Researcher: The target is the hydrolase Nlp/P60: MKKQLTALLLATTVTFSVGALTAEQALAASNATIVSGVNFRKAPNTDSATYGLLKTGAKVDILDKVNNYWYKVRDDQGRVGYISTSSKYVRTDGSGGSTPNGGGSSNSGGSSNGGSTSKPSTGNNSEIVNKVIAAGKKYMGTPYEFGSDRSNTRTFDCSDFTRQAFKEGAGITLPSDSRGQAAYVKSLGGTTTDWHKLKPGDLMFFMDYKGTKASAYPSDKSNQRISHVGIYLGDGKILHTFSKASGGVRIDSIAGKHWEYRFAFGGSPLK

The starting nanobody is: QVQLQESGGGLVQPGGSLRLSCAASGTLDNILELGWYRQAPGKERELVASITVDGDTLYAESVEGRFTISRDNVKNTLYLQMNSLKPEDTAMYYCRDELRGSWGQGTQVTVSS

Structure prediction before any mutation:
Amino acid sequence: MKKQLTALLLATTVTFSVGALTAEQALAASNATIVSGVNFRKAPNTDSATYGLLKTGAKVDILDKVNNYWYKVRDDQGRVGYISTSSKYVRTDGSGGSTPNGGGSSNSGGSSNGGSTSKPSTGNNSEIVNKVIAAGKKYMGTPYEFGSDRSNTRTFDCSDFTRQAFKEGAGITLPSDSRGQAAYVKSLGGTTTDWHKLKPGDLMFFMDYKGTKASAYPSDKSNQRISHVGIYLGDGKILHTFSKASGGVRIDSIAGKHWEYRFAFGGSPLK
Amino acid sequence: QVQLQESGGGLVQPGGSLRLSCAASGTLDNILELGWYRQAPGKERELVASITVDGDTLYAESVEGRFTISRDNVKNTLYLQMNSLKPEDTAMYYCRDELRGSWGQGTQVTVSS
């Protein structure tokens, strides 16, 4: 039988005898009310599973506005999930719900003089990748248009979206279509045909849609014609746009879906 | 190459219903997104509704609540259920493979008193 001496030490910390306070704090927070039944999803996309429907009159605590289309909320049972930002479904109560202030920032000034010419800088790429993904998420819900006008952001096709995200987040201009982007990424090297090896910010390139079943697709993915591109987010998720009916720019799961079977190759468009 | 063929058009009174069908030469599972379009005399072809293999749907504002797009994998057929028809719904109706841009031949819907 294990001795719970560590529990006794924690019990002597009077500052942690606030179990009733923590329960009370969890029950007290609410800054919005559901005004029409809305799906309570486990991730900020229409592909994710739901906890169920939040009914009219339900109280929620908006924890974050993930983008123009999704609130991160906590329900009255303490579950954390995502709902539409549309005022059709949710009314904010107008008082509370200030975002937490960040702690003090520490600026450790480092002197930096000349970079290594023999090594890629993954540190710079990580910061750039975060900016690219943030830029792309800003456009979630933007309508799909095949052959969209690259000079504006009112609509996207798959490659216009990726091009815009990398222009804003990384300051680079990708080729205008998915095949050009695929050729560019391949020219940089370091590509893989195994999407499980991709890192966040890598571009994913897909062959033509041939159906929802794995058996419709060749086992050898090499030399396939590219017809679609998106941004890998990590955790088996892609940020992309591919059709009018799918609701525009969105996040999809790859595993067990035609996205997995269509995947040809991927890699970073960053040098 | 996928070939598409519409059927189920006809003459109907205002307030009536029709069900359009679209058959593909192969399985519908091979088509990522299917759409219904219509073209009234003297007008441009316009989107009416579309549906993905995952069941995502989009409707034109003018038909939302009255029309329902669906696909039946058993019958291998795309449908457009049109209820509460109005004279302004009179048009040639087409199904389309949205990814490949292939069109059907069309079926006429006429709504008149």
């Amino acid at each position: 039988m294990k001795k719970q001496l560590t529990a006794l030490l924690l019990a002597t910390t009077v500052t942690f005898s606030v179990g009733a306070l923590t329960a009370e704090q969890a029950l007290a927070a609410s800054n919005a009310t559901i005004v029409s039944g809305v799906n309570f999803r486990k991730a900020p996309n229409t592909d994710s599973a739901t906890y169920g429907l939040l009914k009219t009159g339900a109280k929620v605590d908006i924890l974050d506005k993930v983008n123009n289309y999704w609130y991160k909320v906590r329900d009255d049972q303490g579950r954390v999930g995502y709902i539409s930002t549309s005022s059709k479904y949710v009314r904010t109560d107008g008082s509370g719900g200030s975002t937490p202030n960040g702690g003090g920032s520490s600026n450790s000034g480092g002197s930096s003089n000349g970079g290594s010419t023999s090594k890629p800088s993954t540190g710079n790429n990580s910061e750039i990748v975060n900016k690219v993904i943030a830029a792309g998420k800003k456009y979630m819900g933007t309508p799909y248009e095949f052959g969209s006008d690259r000079s504006n952001t009112r609509t996207f096709d798959c490659s216009d979206f990726t091009r815009q995200a990398f222009k804003e987040g990384a300051g680079i201009t990708l080729p205008s279509d998915s095949r050009g982007q695929a050729a560019y990424v391949k020219s940089l090297g370091g590509t893989t045909t195994d999407w499980h090896k991709l890192k966040p910010g890598d571009l994913m390139f897909f062959m033509d849609y041939k159906g929802t079943k794995a058996s419709a697709y060749p086992s050898d993915k090499s030399n396939q014609r590219i017809s679609h591109v998106g941004i890998y987010l990590g955790d088996g998720k892609i940020l992309h746009t591919f059709s009018k009916a799918s609701g525009g720019v969105r996040i999809d799961s790859i595993a067990g879906k035609h996205w997995e079977y269509r995947f040809a190759f991927g890699g970073s468009p960053l040098k | 190459q996928v070939q598409l063929q519409e059927s189920g058009g006809g003459l109907v009174q205002p307030g009536g219903s029709l069900r359009l069908s679209c058959a593909a030469s192969g399985t519908l599972d091979n088509i990522l997104e299917l759409g219904w379009y219509r073209q009234a005399p003297g007008k441009e072809r316009e989107l009416v509704a579309s549906i993905t293999v995952d069941g995502d749907t989009l409707y034109a504002e003018s038909v939302e609540g009255r029309f329902t797009i669906s696909r039946d994998n058993v019958k291998n057929t795309l449908y457009l259920q049109m209820n509460s028809l109005k004279p302004e719904d009179t048009a040639m109706y087409y199904c389309r493979d949205e990814l490949r841009g292939s069109w059907g031949q069309g079926t006429q819907v006429t709504v008149s008193s």

With each chain numbered sequentially, rather than by an antibody scheme, how does it sit?

Modeller: All structures and binding changes here are computed, not measured. In the binder's CDR1, D29 hydrogen-bonds to target loop residues Y209 and T212, L32 rests against Y209 and F242, and E33 hydrogen-bonds to S243 and the A245 backbone. In CDR2, V53 meets Y209 and T212, while T52, D56 and L58 cover the target's helical K244–S246 stretch. D56 also forms a salt bridge with target R250. From CDR3, R100 hydrogen-bonds to the Y209 backbone.

Researcher: The first trial is L58K, replacing the leucine against target K244 and A245. What happens?

Modeller: Predicted binding is essentially unchanged, so the starting design stays. The binder shifts, and lysine keeps contact with A245 but not K244. Its hydrocarbon stem may partly substitute for leucine.

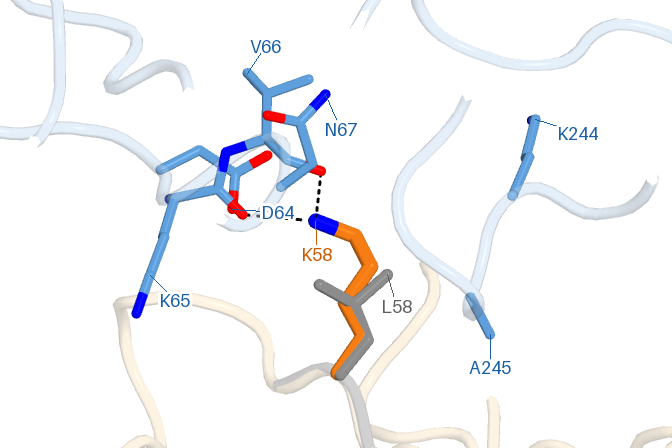
L58K near target K244 and A245, with the old side chain gray, the new one orange and target residues blue. Dashes in these pictures mark polar contacts in a single prediction; the text goes by what most predictions agree on, which may be fewer bonds.

Researcher: And S50D+T52F? S50 grazes target A245, and T52 lies against A245 and S246.

Modeller: That is a large predicted loss, with no reliable pose to supply new contacts. Phenylalanine may crowd the helix, or aspartate may bury a charge.

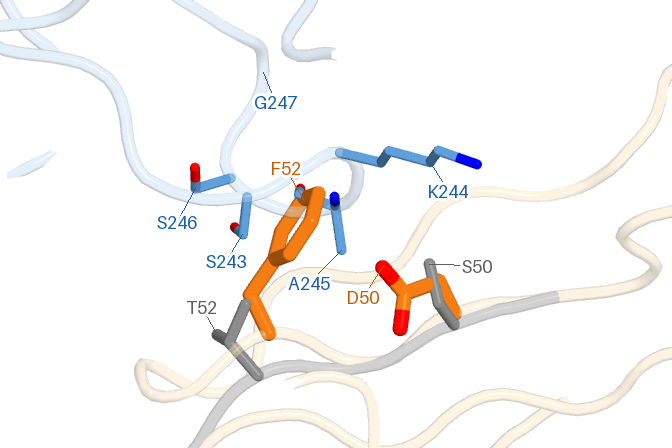
S50D+T52F overlaid on the earlier pose, beside target S243 through G247.

Researcher: E33T+L58N changes the glutamate bonded to target S243 and A245, and the leucine on K244 and A245.

Modeller: It is computed to be strongly unfavorable, and the binder's placement becomes uncertain. Threonine probably lacks glutamate's reach, while asparagine offers less nonpolar surface than leucine. Either could matter.

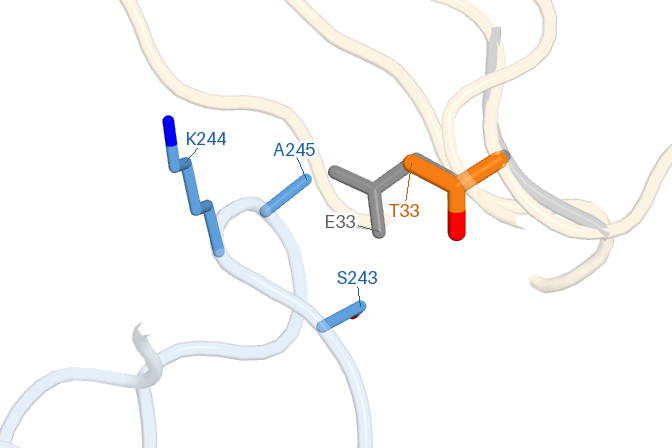
E33T overlaid on the earlier pose, near target S243, K244 and A245.

Researcher: What about L32V+T57M? L32 contacts target Y209 and F242, while T57 only brushes A245.

Modeller: A large loss is predicted, without a dependable pose. Valine may be too short to reach both aromatic rings, though methionine could share the blame.

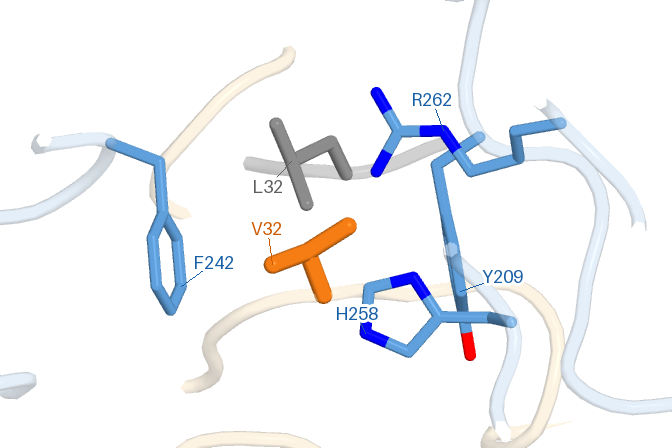
L32V with target Y209, F242, H258 and R262.

Researcher: D29I+E33D alters the residues hydrogen-bonded to target Y209 and T212, and to S243 and A245, respectively.

Modeller: The pair is computed to be very unfavorable and leaves the pose unresolved. Isoleucine's side chain cannot hydrogen-bond and aspartate is shorter than glutamate, so both attachments may suffer.

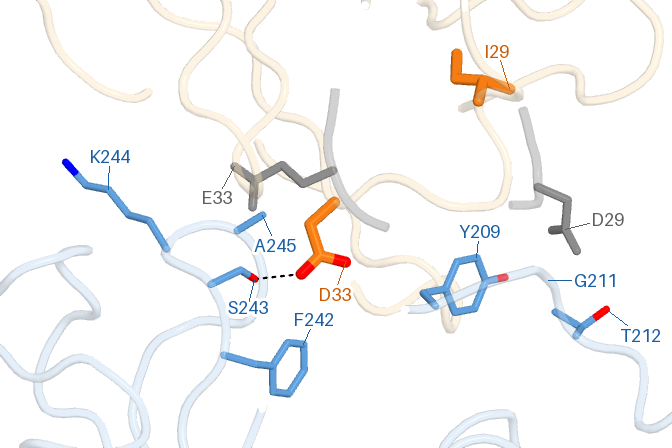
D29I+E33D with target Y209, T212, S243 and A245.

Researcher: How does D29N+L58E fare? D29 holds target Y209 and T212, and L58 leans on K244 and A245.

Modeller: It brings a large predicted loss and no trustworthy placement. Asparagine may disturb the bonding to T212, or glutamate may suit the packing site poorly despite the nearby lysine.

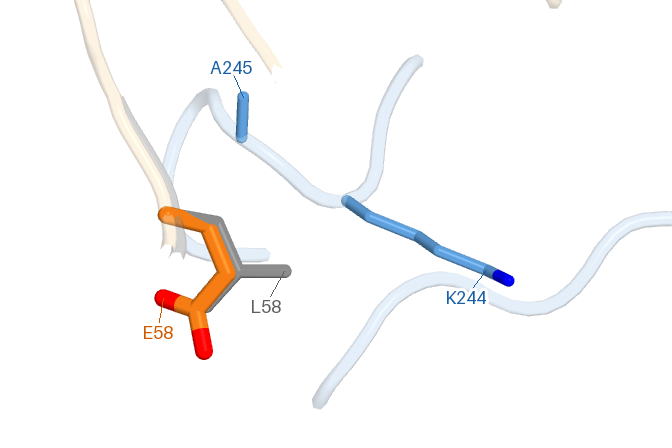
L58E overlaid on the earlier pose, beside target K244 and A245.

Researcher: Next is T52S+R100I. T52 touches target A245 and S246, and R100 bonds to the Y209 backbone.

Modeller: This is computed to be unfavorable, and the new contacts are uncertain. Losing threonine's methyl group or arginine's hydrogen-bonding side chain might explain it.

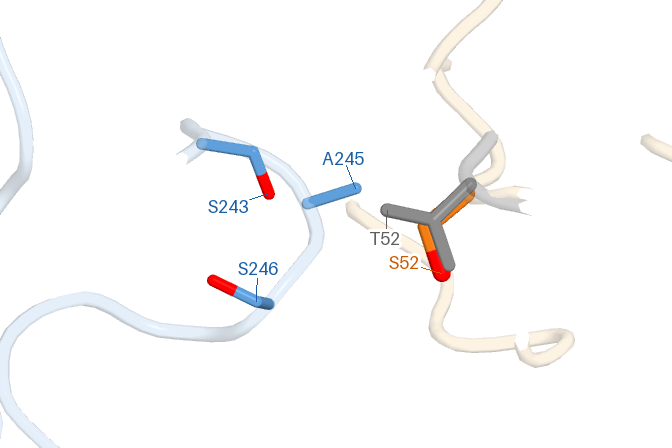
T52S with target S243, A245 and S246.

Researcher: And V53Y+L58G? V53 sits against target Y209 and T212, and L58 against K244 and A245.

Modeller: The predicted loss is large, and no convincing pose emerges. Tyrosine may be too bulky for valine's space, while glycine removes a packing side chain and could loosen CDR2.

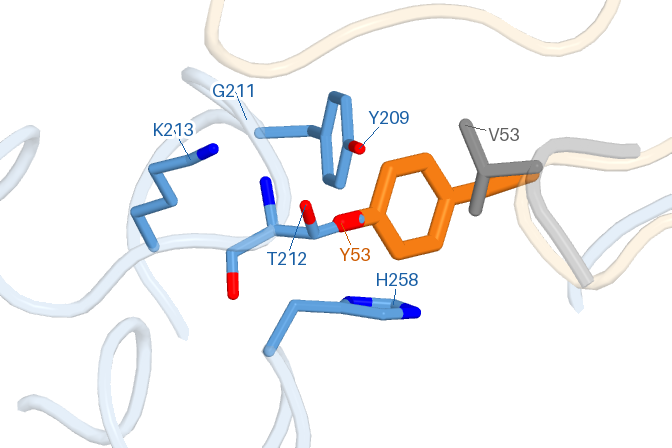
V53Y overlaid on the earlier pose, near target Y209, T212 and H258.

Researcher: I51K+L99V replaces residues that lightly touch target A245 and Y209, respectively.

Modeller: That gives a predicted gain and becomes the best design so far. K51 still only grazes A245, and V99 has no persistent target contact. The binder moves, losing E33's bond to S243 and T52's packing against A245. These contacts don't explain the gain, and neither replacement can be credited alone.

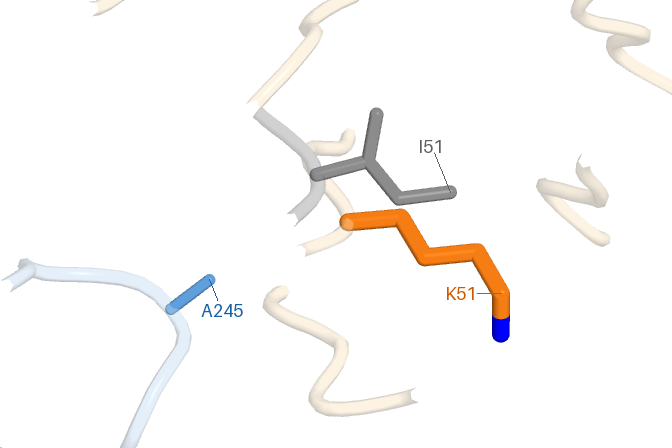
I51K beside target A245.

Researcher: On that background, what does D29G do? The aspartate still bonds to target Y209 and T212.

Modeller: It is computed to be unfavorable, so D29 stays. Glycine merely brushes Y209 and G211, the pose shifts, and binder V53 loses its packing against T212. This suggests that aspartate anchors the binder to this loop.

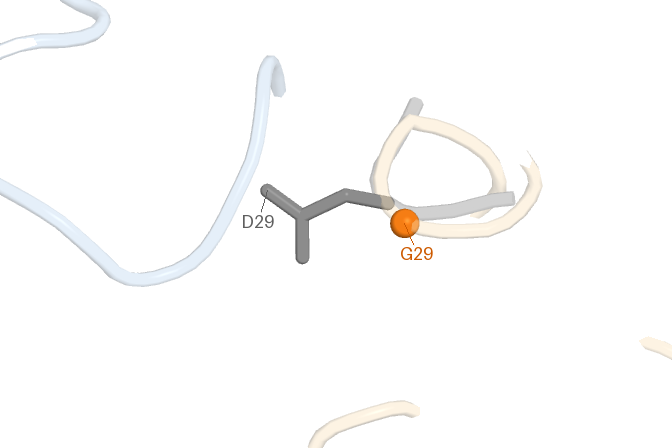
D29G with the old binder overlaid on the new pose and no target residue close enough to draw.

Researcher: What of N30S+L32F? N30 skims target Y209, K210 and G211, and L32 now rests against Y209 alone.

Modeller: The pair is computed to be favorable, and both carry forward. S30 remains peripheral, while F32 meets target Y209, F242 and H258. In the shifted pose, binder E33 loses its bond and packing with A245. The larger ring plausibly fills an aromatic patch, though serine's contribution cannot be separated.

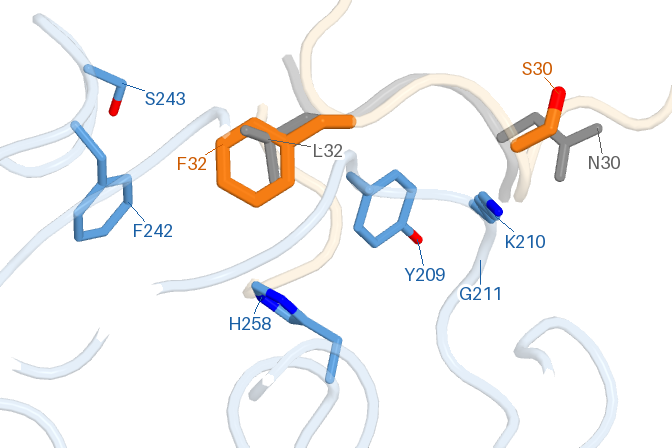
N30S+L32F with target Y209, K210, F242 and H258.

Researcher: Then I31H+L58V? I31 has slight contact with target Y209, and L58 still covers K244 and A245.

Modeller: Against the best design so far, it is a large predicted loss, with no reliable pose. Histidine might distort CDR1, or valine might fall short of the helix.

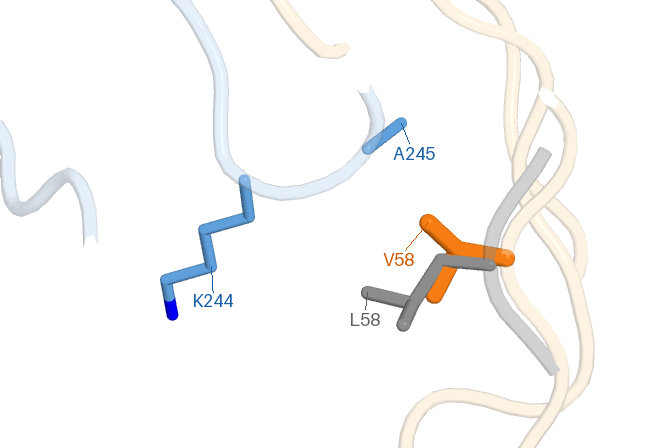
L58V overlaid on the earlier pose, near target K244 and A245.

Researcher: D56Y replaces the aspartate that touches target A245 and S246 and pairs with R250.

Modeller: Computed binding stays about level, so D56 is retained. With a shift in pose, tyrosine lies against F242, A245, S246 and R250 and hydrogen-bonds to R250. The extra packing may offset the lost salt bridge.

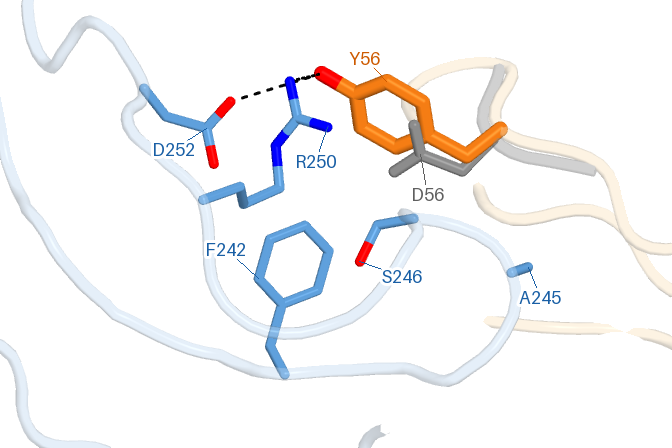
D56Y with target F242, A245, S246 and R250.

Researcher: And Y59W, where the tyrosine has no consistent target contact?

Modeller: There is a predicted gain, making this the best design so far. The pose adjusts, and tryptophan grazes Q4 and L5 in a target helix. Its larger ring may help, but such faint contacts explain little.

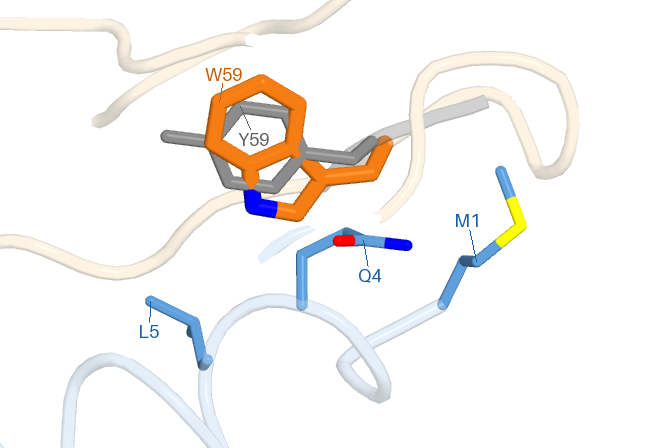
Y59W near target M1, Q4 and L5.

Researcher: What happens with S30Y? The serine lightly touches target Y209, K210 and G211.

Modeller: The result is a predicted loss, so S30 stays. Tyrosine settles against K210 as the binder shifts. Accommodating the ring may cost more than that contact returns.

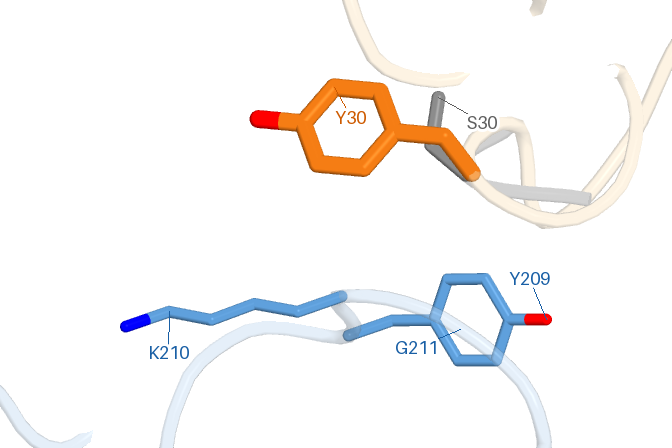
S30Y with target Y209, K210 and G211.

Researcher: Which design is best overall?

Modeller: N30S+L32F+I51K+Y59W+L99V, a large predicted gain over the start, with an interface modelled at moderate confidence. Its sequence is: QVQLQESGGGLVQPGGSLRLSCAASGTLDSIFELGWYRQAPGKERELVASKTVDGDTLWAESVEGRFTISRDNVKNTLYLQMNSLKPEDTAMYYCRDEVRGSWGQGTQVTVSS

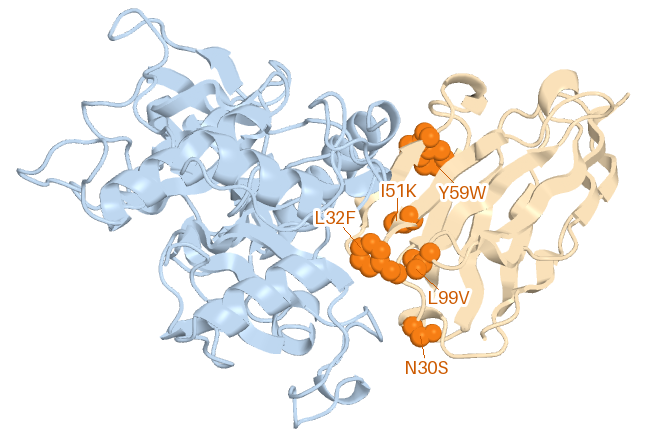
The final complex, with the target pale blue, the binder pale orange and side chains differing from the start as orange spheres.

Researcher: So what does this target want from a binder?

Modeller: The predictions favor aspartate at binder position 29, bonded to target Y209 and T212, with compact V53 against the same residues and aromatic F32 among Y209, F242 and H258. Binder D54 hydrogen-bonds to target H258. Position 56 suits a partner for target R250, either aspartate or tyrosine, and position 58 suits leucine or lysine against A245. Around the edge, they favor tryptophan at 59, serine over tyrosine at 30, and K51 with V99 as a pair.

They argue against stripping away D29's side chain. More tentatively, because the evidence comes from paired replacements, they discourage large rings at 52 or 53, shorter side chains at 32 or 33, and small or acidic residues at 58.